# How Side Chains Shape a Minibinder Interface

The target is an archaeal protein, the RNA polymerase sigma factor 70 region 4 type 2 domain-containing protein.

Target sequence: MANRKREREQGKNDSKATAMQQSAEILLPTHIFQDRQVSVLEAISEFMKDSMGLTYHEIAVMLNRDDRTIWTCYNRAREKRKK

Starting minibinder sequence: SLSPEEVVEILNREMIPIILSFQDSIGPDLSNEEFFERFMSDEEARQKLPPEQWRVFKKIWEDLQKN

Structure prediction before any mutation:
């Protein structure tokens, strides 16, 4: 049973895989596209970061984009939401 | 056959790459409203997409017009 204990400590990888599956179910609540103030990537990036709790890097990997692009889109969305 | 959960996952995975590919072709700075207006006008996209996926994009566009 020692192998089970080591698998539990690798739960970070399992949590990431689980988040991707939940991301597929949660990622497209179509209401995120109802905000006329943001672009599609801004809406997607904001949802993935704030609602799914993903890091900029995780989002960039999942969407096949640069980390910098995700950071920019998230911050633009947040600035637009302040208004 | 696929489970309901697998269908939702496939649609979400396929929809995101389609959205991002189209954004790359028309420019990143368009609002959601401008994006879906152009997407719904793209004849190639209409012919290439399965009807189920097209209905989801159409629903998004219709809801934008109501709000």
């Amino acid at each position: 049973m020692a192998n089970r204990k080591r698998e539990r400590e690798q739960g970070k990888n399992d949590s990431k895989a689980t988040a991707m599956q939940q991301s597929a179910e949660i990622l497209l609540p179509t209401h995120i596209f109802q905000d006329r103030q943001v672009s599609v990537l801004e809406a997607i990036s904001e949802f993935m970061k704030d609602s799914m709790g993903l890091t900029y890097h995780e989002i960039a990997v999942m969407l096949n984009r640069d980390d910098r692009t995700i950071w920019t889109c998230y911050n633009r969305a947040r600035e637009k939401r302040k208004k | 056959s696929l489970s309901p959960e697998e269908v939702v996952e496939i649609l979400n995975r396929e929809m995101i790459p389609i959205i991002l590919s189209f954004q790359d072709s028309i420019g990143p700075d368009l609002s959601n409203e401008e994006f879906f207006e152009r997407f719904m006008s793209d004849e190639e996209a209409r012919q290439k997409l399965p009807p189920e996926q097209w209905r989801v994009f159409k629903k998004i566009w219709e809801d934008l017009q109501k709000n």

All structures and outcomes here are computed, so every gain or loss is a predicted change in binding, not one observed in an experiment.

1. The first design carries two mutations in the binder, V8->A in helix 1 and F35->M in helix 3. It is strongly disfavored by the calculation, so the starting design remains the baseline. In that baseline, V8 has no steady contact with the target, and A8 gains only a glancing one with the target's L28. F35 lies against the target's V40, and M35 still does. Elsewhere, the binder's Q23 loses its contact with V40, and the backbone H-bond from I60 to the target's Q34 disappears. A likely factor is that methionine, though hydrophobic, lacks the flat aromatic ring of phenylalanine, but the pair is not separated.

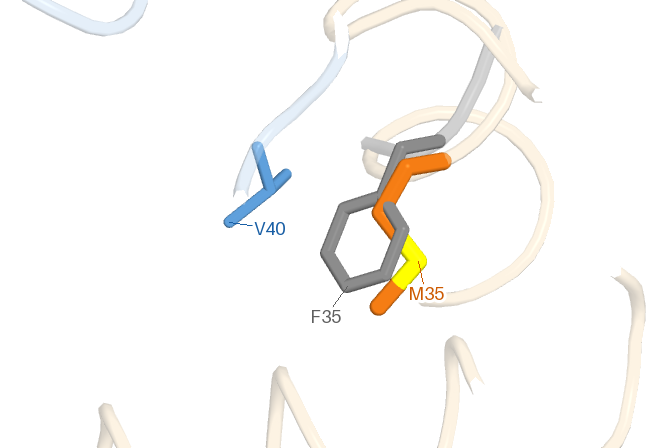
Close-up of F35->M beside the target's V40, with the old side chain in gray, the new one in orange and the target residue in blue. Throughout, dashed lines are the polar contacts of just the one model drawn; only those that persist from model to model count as bonds in the text.

2. Next come L20->F in helix 2 and N32->F in helix 3. The calculation strongly disfavors this design, and the baseline is unchanged. L20 normally rests against the target's L63 and R65, and its backbone H-bonds to R65. F20 turns to L41, I44 and L63 instead, losing R65. N32 matters in another way: its side chain H-bonds to the backbone of the target's F33, D35 and V40, while its own backbone pairs with V38. F32 keeps contact with F33 and V40 but makes none of those H-bonds, and the whole binder shifts. Phenylalanine's side chain cannot H-bond as an amide does, which probably contributes to the loss.

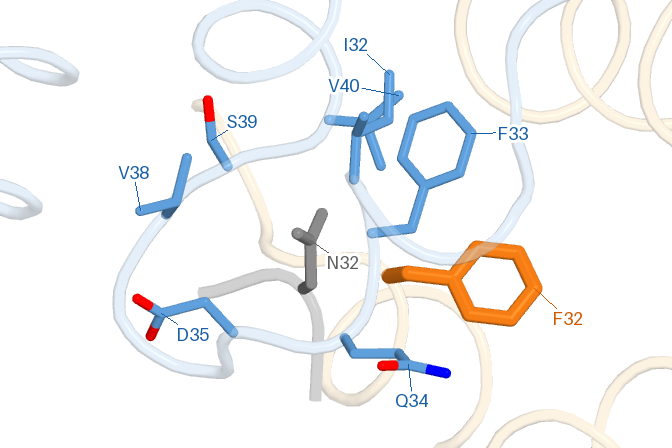
Close-up of N32->F with the target's I32, F33, Q34, D35, V38, S39 and V40.

3. This design pairs E9->R in helix 1 with N67->Q in the loop at the binder's C-terminal end. It is favored by the calculation and becomes the new baseline. E9 has no steady target contact, whereas R9 forms backbone H-bonds with the target's T30. Those bonds come from the backbone, so they do not show the arginine side chain at work. At the other end, N67 H-bonds to Q34 of the target. Q67 keeps that bond, adds one to the Q34 backbone and touches R36. Glutamine has the same amide on a longer side chain, which may explain the extra reach. The two mutations arrive together, so neither can claim the gain.

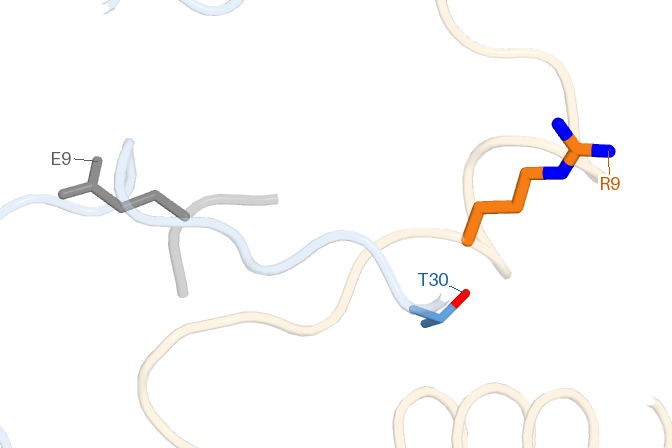
Close-up of E9->R near the target's T30, with the old binder laid onto the new pose.

4. Two larger side chains enter here: L30->F in a loop and N32->Y in helix 3. The result is strongly disfavored by the calculation, and the baseline from the previous design stands. L30 only grazes the target's S39 and V40; F30 rests more firmly on V40 and pairs with its backbone. Y32, however, keeps only F33, giving up the side-chain H-bonds to the backbone of F33, D35, V38 and V40, along with the backbone pairing to V38. The pose moves, and R9 loses its H-bonds to T30. Tyrosine is polar at its tip, but its bulky ring probably cannot stand in for the compact amide.

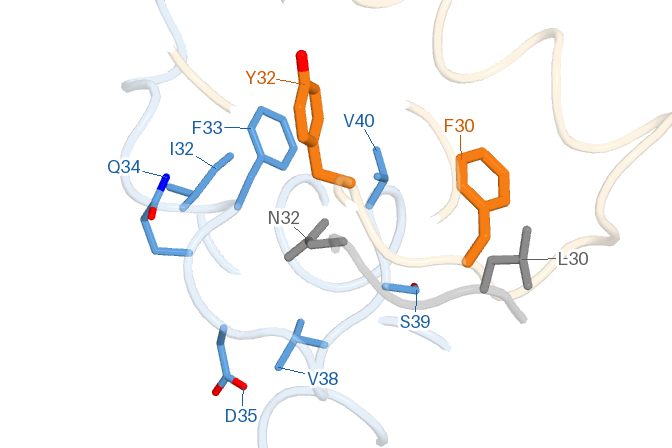
Close-up of N32->Y and L30->F with the target's I32, F33, Q34, D35, V38, S39 and V40.

5. The mutations are N12->V, in a loop, and D63->H, in helix 5. This design is strongly disfavored by the calculation and is not carried forward. N12 lightly touches I26 and L27 of the target, while V12 sits more squarely on I26. H63 keeps the same slight contact with Q34 that D63 has. The visible cost lies nearby: R9 loses its backbone H-bonds to T30, and the binder's I10 leaves L27. Better contact at one residue does not guarantee a better interface, and the contacts do not show which mutation causes the disruption.

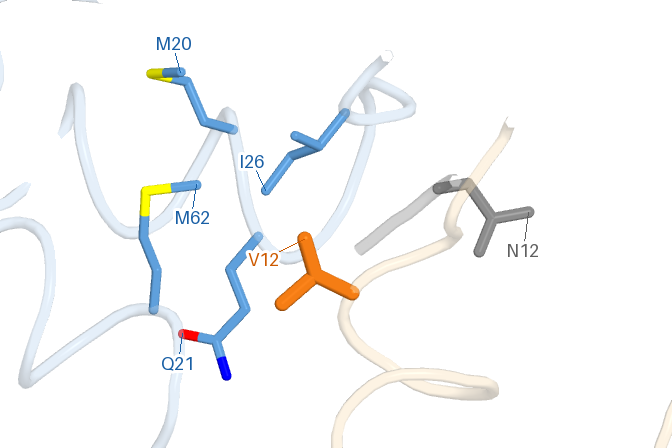
Close-up of N12->V with the target's M20, Q21, I26 and M62, with the old binder laid onto the new pose.

6. I10->M, in a loop, is combined with I19->L in helix 2. The calculation favors the pair, which becomes the new baseline. I10 lies against the target's L27, and M10 moves to P29. I19 touches V40; L19 keeps V40 and adds F33. The R13 side chain loses an H-bond to the Q21 backbone, and Q23 loses V40, so the design gives up some contacts as well. Leucine is the same size as isoleucine but branches differently, which may let it meet both hydrophobic target residues. How much each mutation contributes remains open.

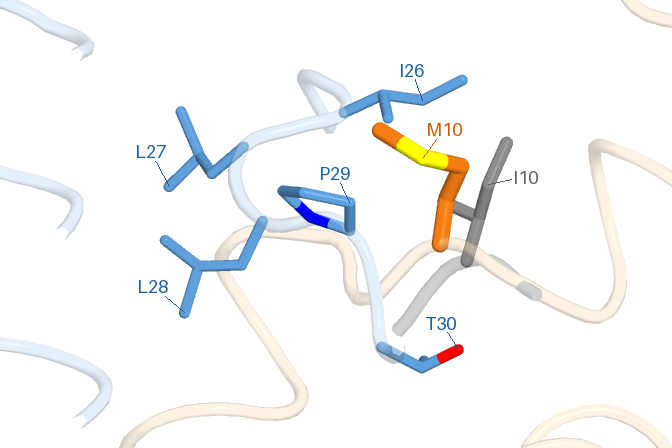
Close-up of I10->M with the target's I26, L27, L28, P29 and T30.

7. F36->Y in helix 3 and L64->S in helix 5 are tested together. This combination is strongly disfavored by the calculation, leaving the baseline in place. F36 rests on the target's F33. L64 lies against Q34, and its backbone H-bonds to Q34 and R36. The model does not settle on a reliable arrangement for the new design, so its contacts cannot be read. Serine is smaller and more polar than leucine, and the loss of hydrophobic surface is one plausible reason for the result.

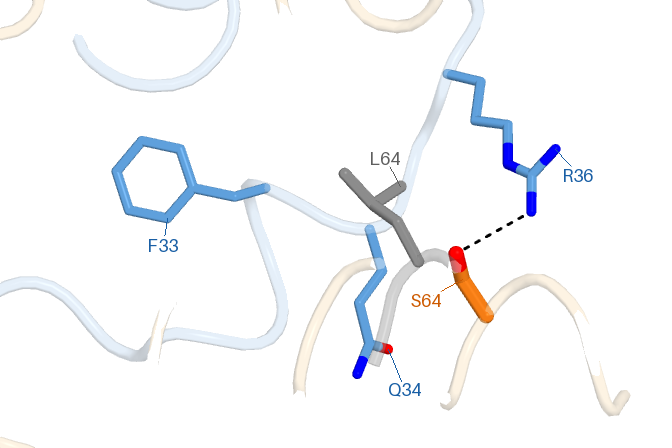
Close-up of L64->S with the target's F33, Q34 and R36.

8. Two neighboring loop residues change, M10->V and L11->K. The design is strongly disfavored by the calculation, and the baseline keeps both original residues. V10 trades M10's contact with P29 for I26 and L28, and also pairs with the I26 backbone. L11 covers L28, T30 and F33 of the target while pairing with the L28 backbone; K11 loses all of these and lies against E25. Nearby binder residues take over some backbone pairing, but R9 loses T30. Lysine's charge can suit acidic E25, yet it is probably a poor replacement for leucine on a hydrophobic patch.

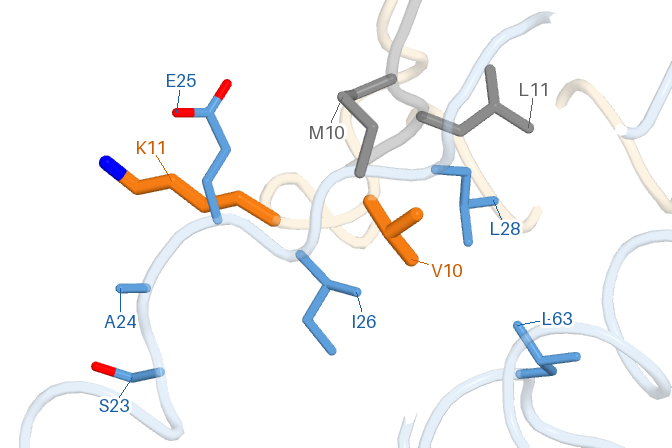
Close-up of M10->V and L11->K with the target's S23, A24, E25, I26, L28 and L63, with the old binder laid onto the new pose.

9. N32->S in helix 3 comes with V56->S in helix 5. It is disfavored by the calculation, less severely than the designs with an aromatic residue at 32, and the baseline holds. S32 can still H-bond, but to the I32 backbone, and its own backbone pairs with D35 and V38. It retains V40 and loses F33 and V38 as packing partners. V56's faint contact with T30 vanishes, and the pose shifts. Serine is polar but shorter than asparagine, so it probably cannot both H-bond and fill the space as well.

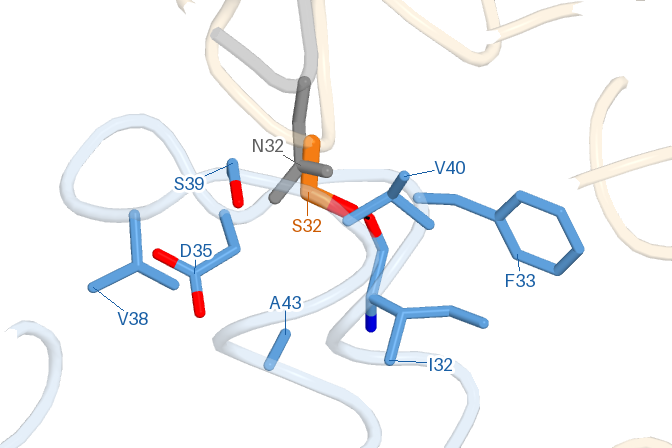
Close-up of N32->S with the target's I32, F33, D35, V38, S39, V40 and A43.

10. This design has D24->S in helix 2 and N32->W in helix 3. The calculation strongly disfavors it, so neither mutation is kept. D24 forms a salt bridge with the target's R65, and N32 provides its usual H-bonds around F33 to V40. No dependable model of the new complex emerges, so the replacement contacts are unknown. Serine has no charge with which to pair with R65, a likely part of the cost, though the large tryptophan changes at the same time.

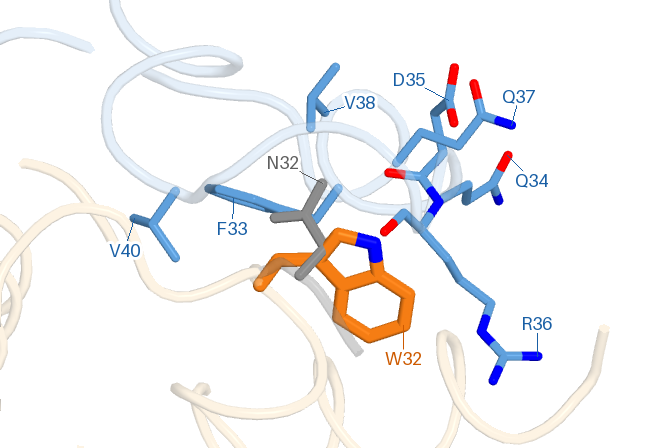
Close-up of N32->W with the target's F33, Q34, D35, R36, Q37, V38 and V40.

11. L11->K returns with a different partner, S31->G, also in a loop. The design is disfavored by the calculation, and the baseline does not move. K11 again leaves L28, T30 and F33, now making only light contact with S23, A24 and E25. G31 touches much the same target loop as S31, around R36 to S39. The pose shifts, with M10 losing P29 and R9 losing T30. As before, the charged lysine is probably a poor match for the hydrophobic surface that L11 covers.

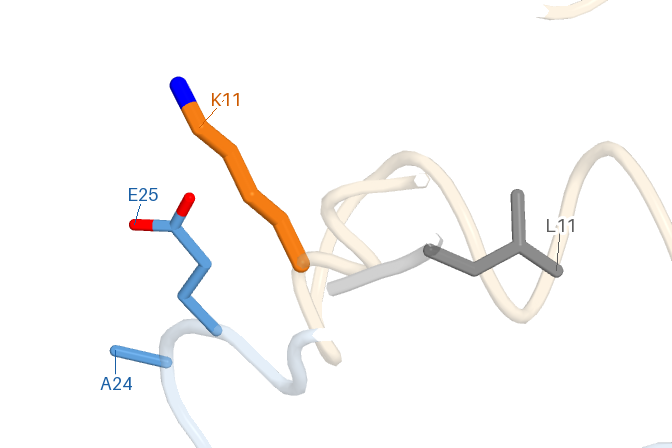
Close-up of L11->K with the target's A24 and E25, with the old binder laid onto the new pose.

12. R9->E in helix 1 restores the starting residue, while F35->N changes helix 3. Together they are strongly disfavored by the calculation, and R9 and F35 stay. In the baseline, R9 forms backbone H-bonds with T30, and F35 lies against V40. The modelled complex is too uncertain to show what E9 and N35 do. Polar asparagine is likely a weak partner for hydrophobic V40, but the return to glutamate may also contribute.

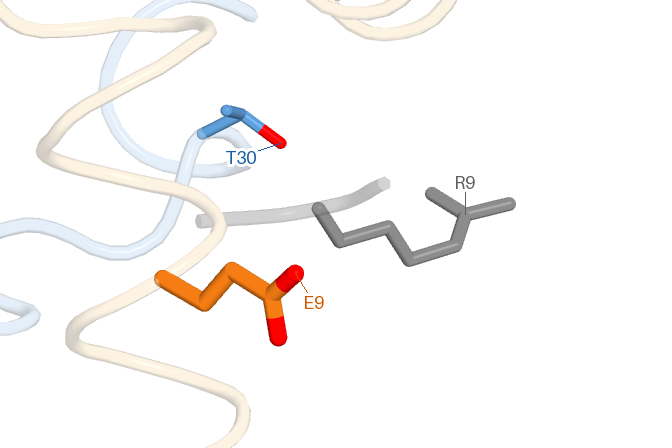
Close-up of R9->E near the target's T30, with the variant laid onto the earlier design's pose.

13. Both mutations are in helix 3: E33->L and F36->V. The calculation strongly disfavors the design, which leaves the baseline as it is. E33 lies against the target's R36 and forms a salt bridge with it, while F36 rests on F33. The prediction gives no trustworthy placement for L33 or V36. Leucine cannot form a salt bridge, so losing the charge opposite R36 probably hurts, but the smaller valine at 36 is not tested alone.

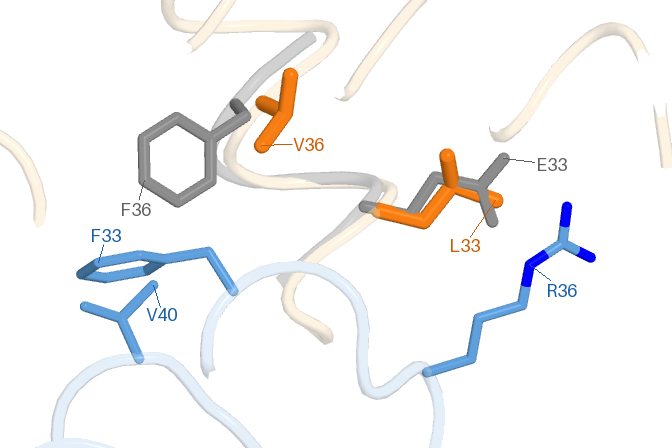
Close-up of E33->L and F36->V with the target's F33, R36 and V40.

14. L11->V, in a loop, joins Q47->K in helix 4. This design is favored by the calculation and becomes the new baseline. V11 keeps the backbone pairing with L28 and still lies against that residue, but gives up L11's contacts with T30 and F33. Residue 47 has no steady target contact before or after. The listed contacts therefore do not explain the gain, and the design does not show which mutation supplies it. V11 does at least preserve a hydrophobic side chain where lysine fares poorly.

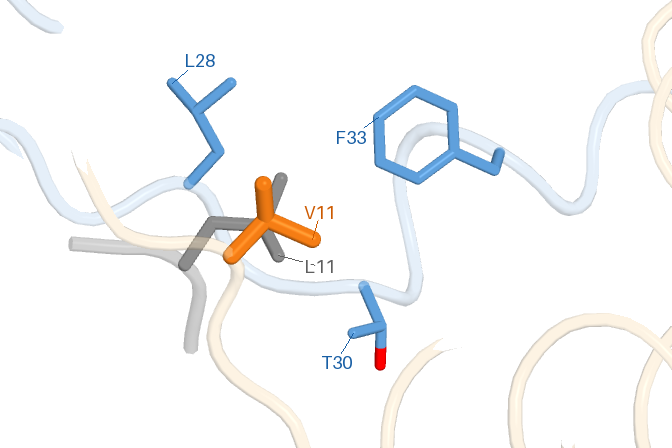
Close-up of L11->V with the target's L28, T30 and F33.

15. Two loop mutations follow, N12->D and L30->M. They are disfavored by the calculation, and the baseline is retained. D12 makes the same light contacts with I26 and L27 as N12. M30 still brushes S39 and V40, losing only L30's slight touch on V38. These small differences do not account for the result.

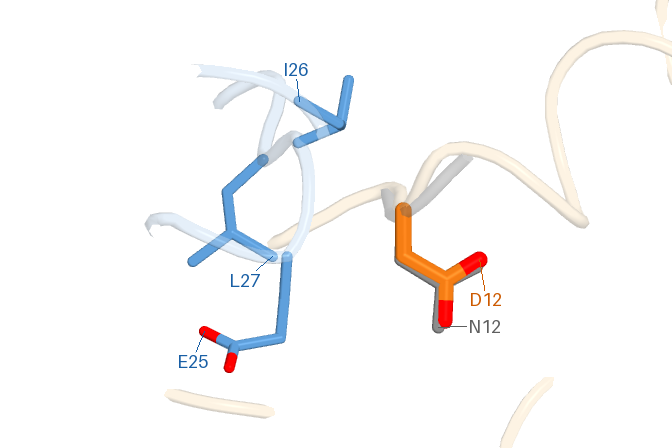
Close-up of N12->D with the target's E25, I26 and L27.

16. The mutations are R13->A in helix 2 and E33->D in helix 3. The calculation disfavors this design, so the baseline is not replaced. A13 keeps the backbone pairing with I26 and rests against it. D33 still touches R36 but loses the salt bridge. Farther away, L19 and N32 lose F33, and D29 loses its salt bridge with R76. Aspartate has the same charge as glutamate on a shorter side chain, so reach may be the problem at 33.

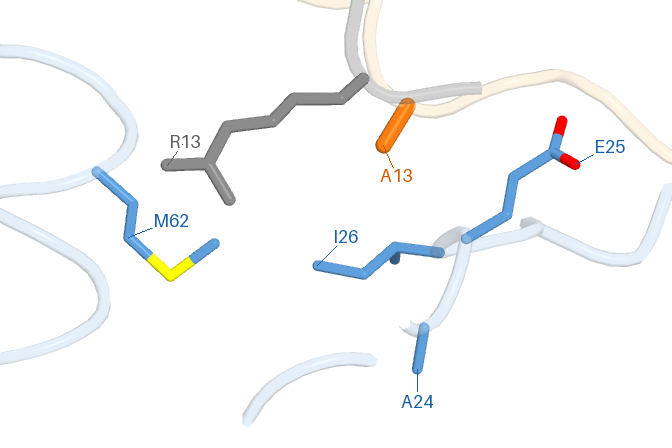
Close-up of R13->A with the target's A24, E25, I26 and M62.

The overall best is the design with L11->V and Q47->K, which also carries E9->R, N67->Q, I10->M and I19->L. Compared with the start, it is strongly favored by the calculation.

Final minibinder sequence: SLSPEEVVRMVNREMIPILLSFQDSIGPDLSNEEFFERFMSDEEARKKLPPEQWRVFKKIWEDLQKQ

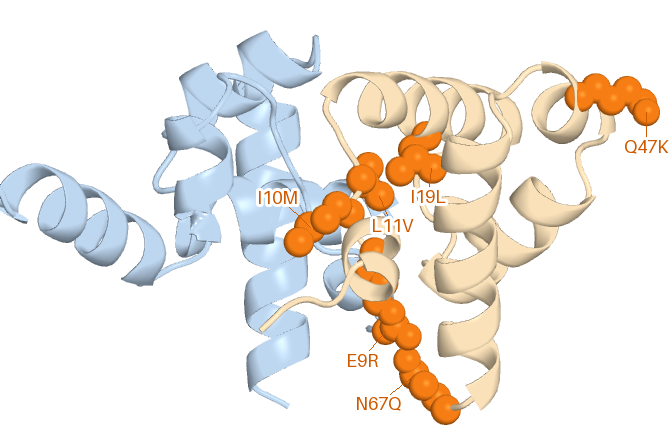
The whole final complex, with the target in pale blue, the binder in pale orange and the side chains that differ from the start as orange spheres.

**What this target wants from a binder**

The predictions favor a binder that joins hydrophobic cover to well-placed polar groups. At the target's I26 to T30 stretch, M10 and V11 supply hydrophobic contact, while the backbones of R9, V11 and R13 pair with the target. Lysine at 11 is disfavored in both designs that include it.

Around F33 and V40, the predictions favor L19, F35 and F36. Methionine or asparagine at 35, and tyrosine or valine at 36, appear only in disfavored designs, always with another mutation. L20 covers L41, L63 and R65; its one replacement, phenylalanine, also comes in a disfavored pair.

N32 is the most consistently supported polar residue: phenylalanine, tyrosine, tryptophan and serine all appear in disfavored designs. A compact amide that can H-bond to the target backbone seems to suit this site, with bulky rings best avoided.

For the target's arginines, the predictions favor acids: D24 opposite R65, D29 opposite R76 and E33 opposite R36. At 33, neither uncharged leucine nor shorter aspartate helps its design. Near Q34, I60 and L64 offer hydrophobic side chains and backbone H-bonds, and Q67 adds a longer amide.

Because the mutations come in pairs, these remain preferences of whole designs, not proven effects of single residues.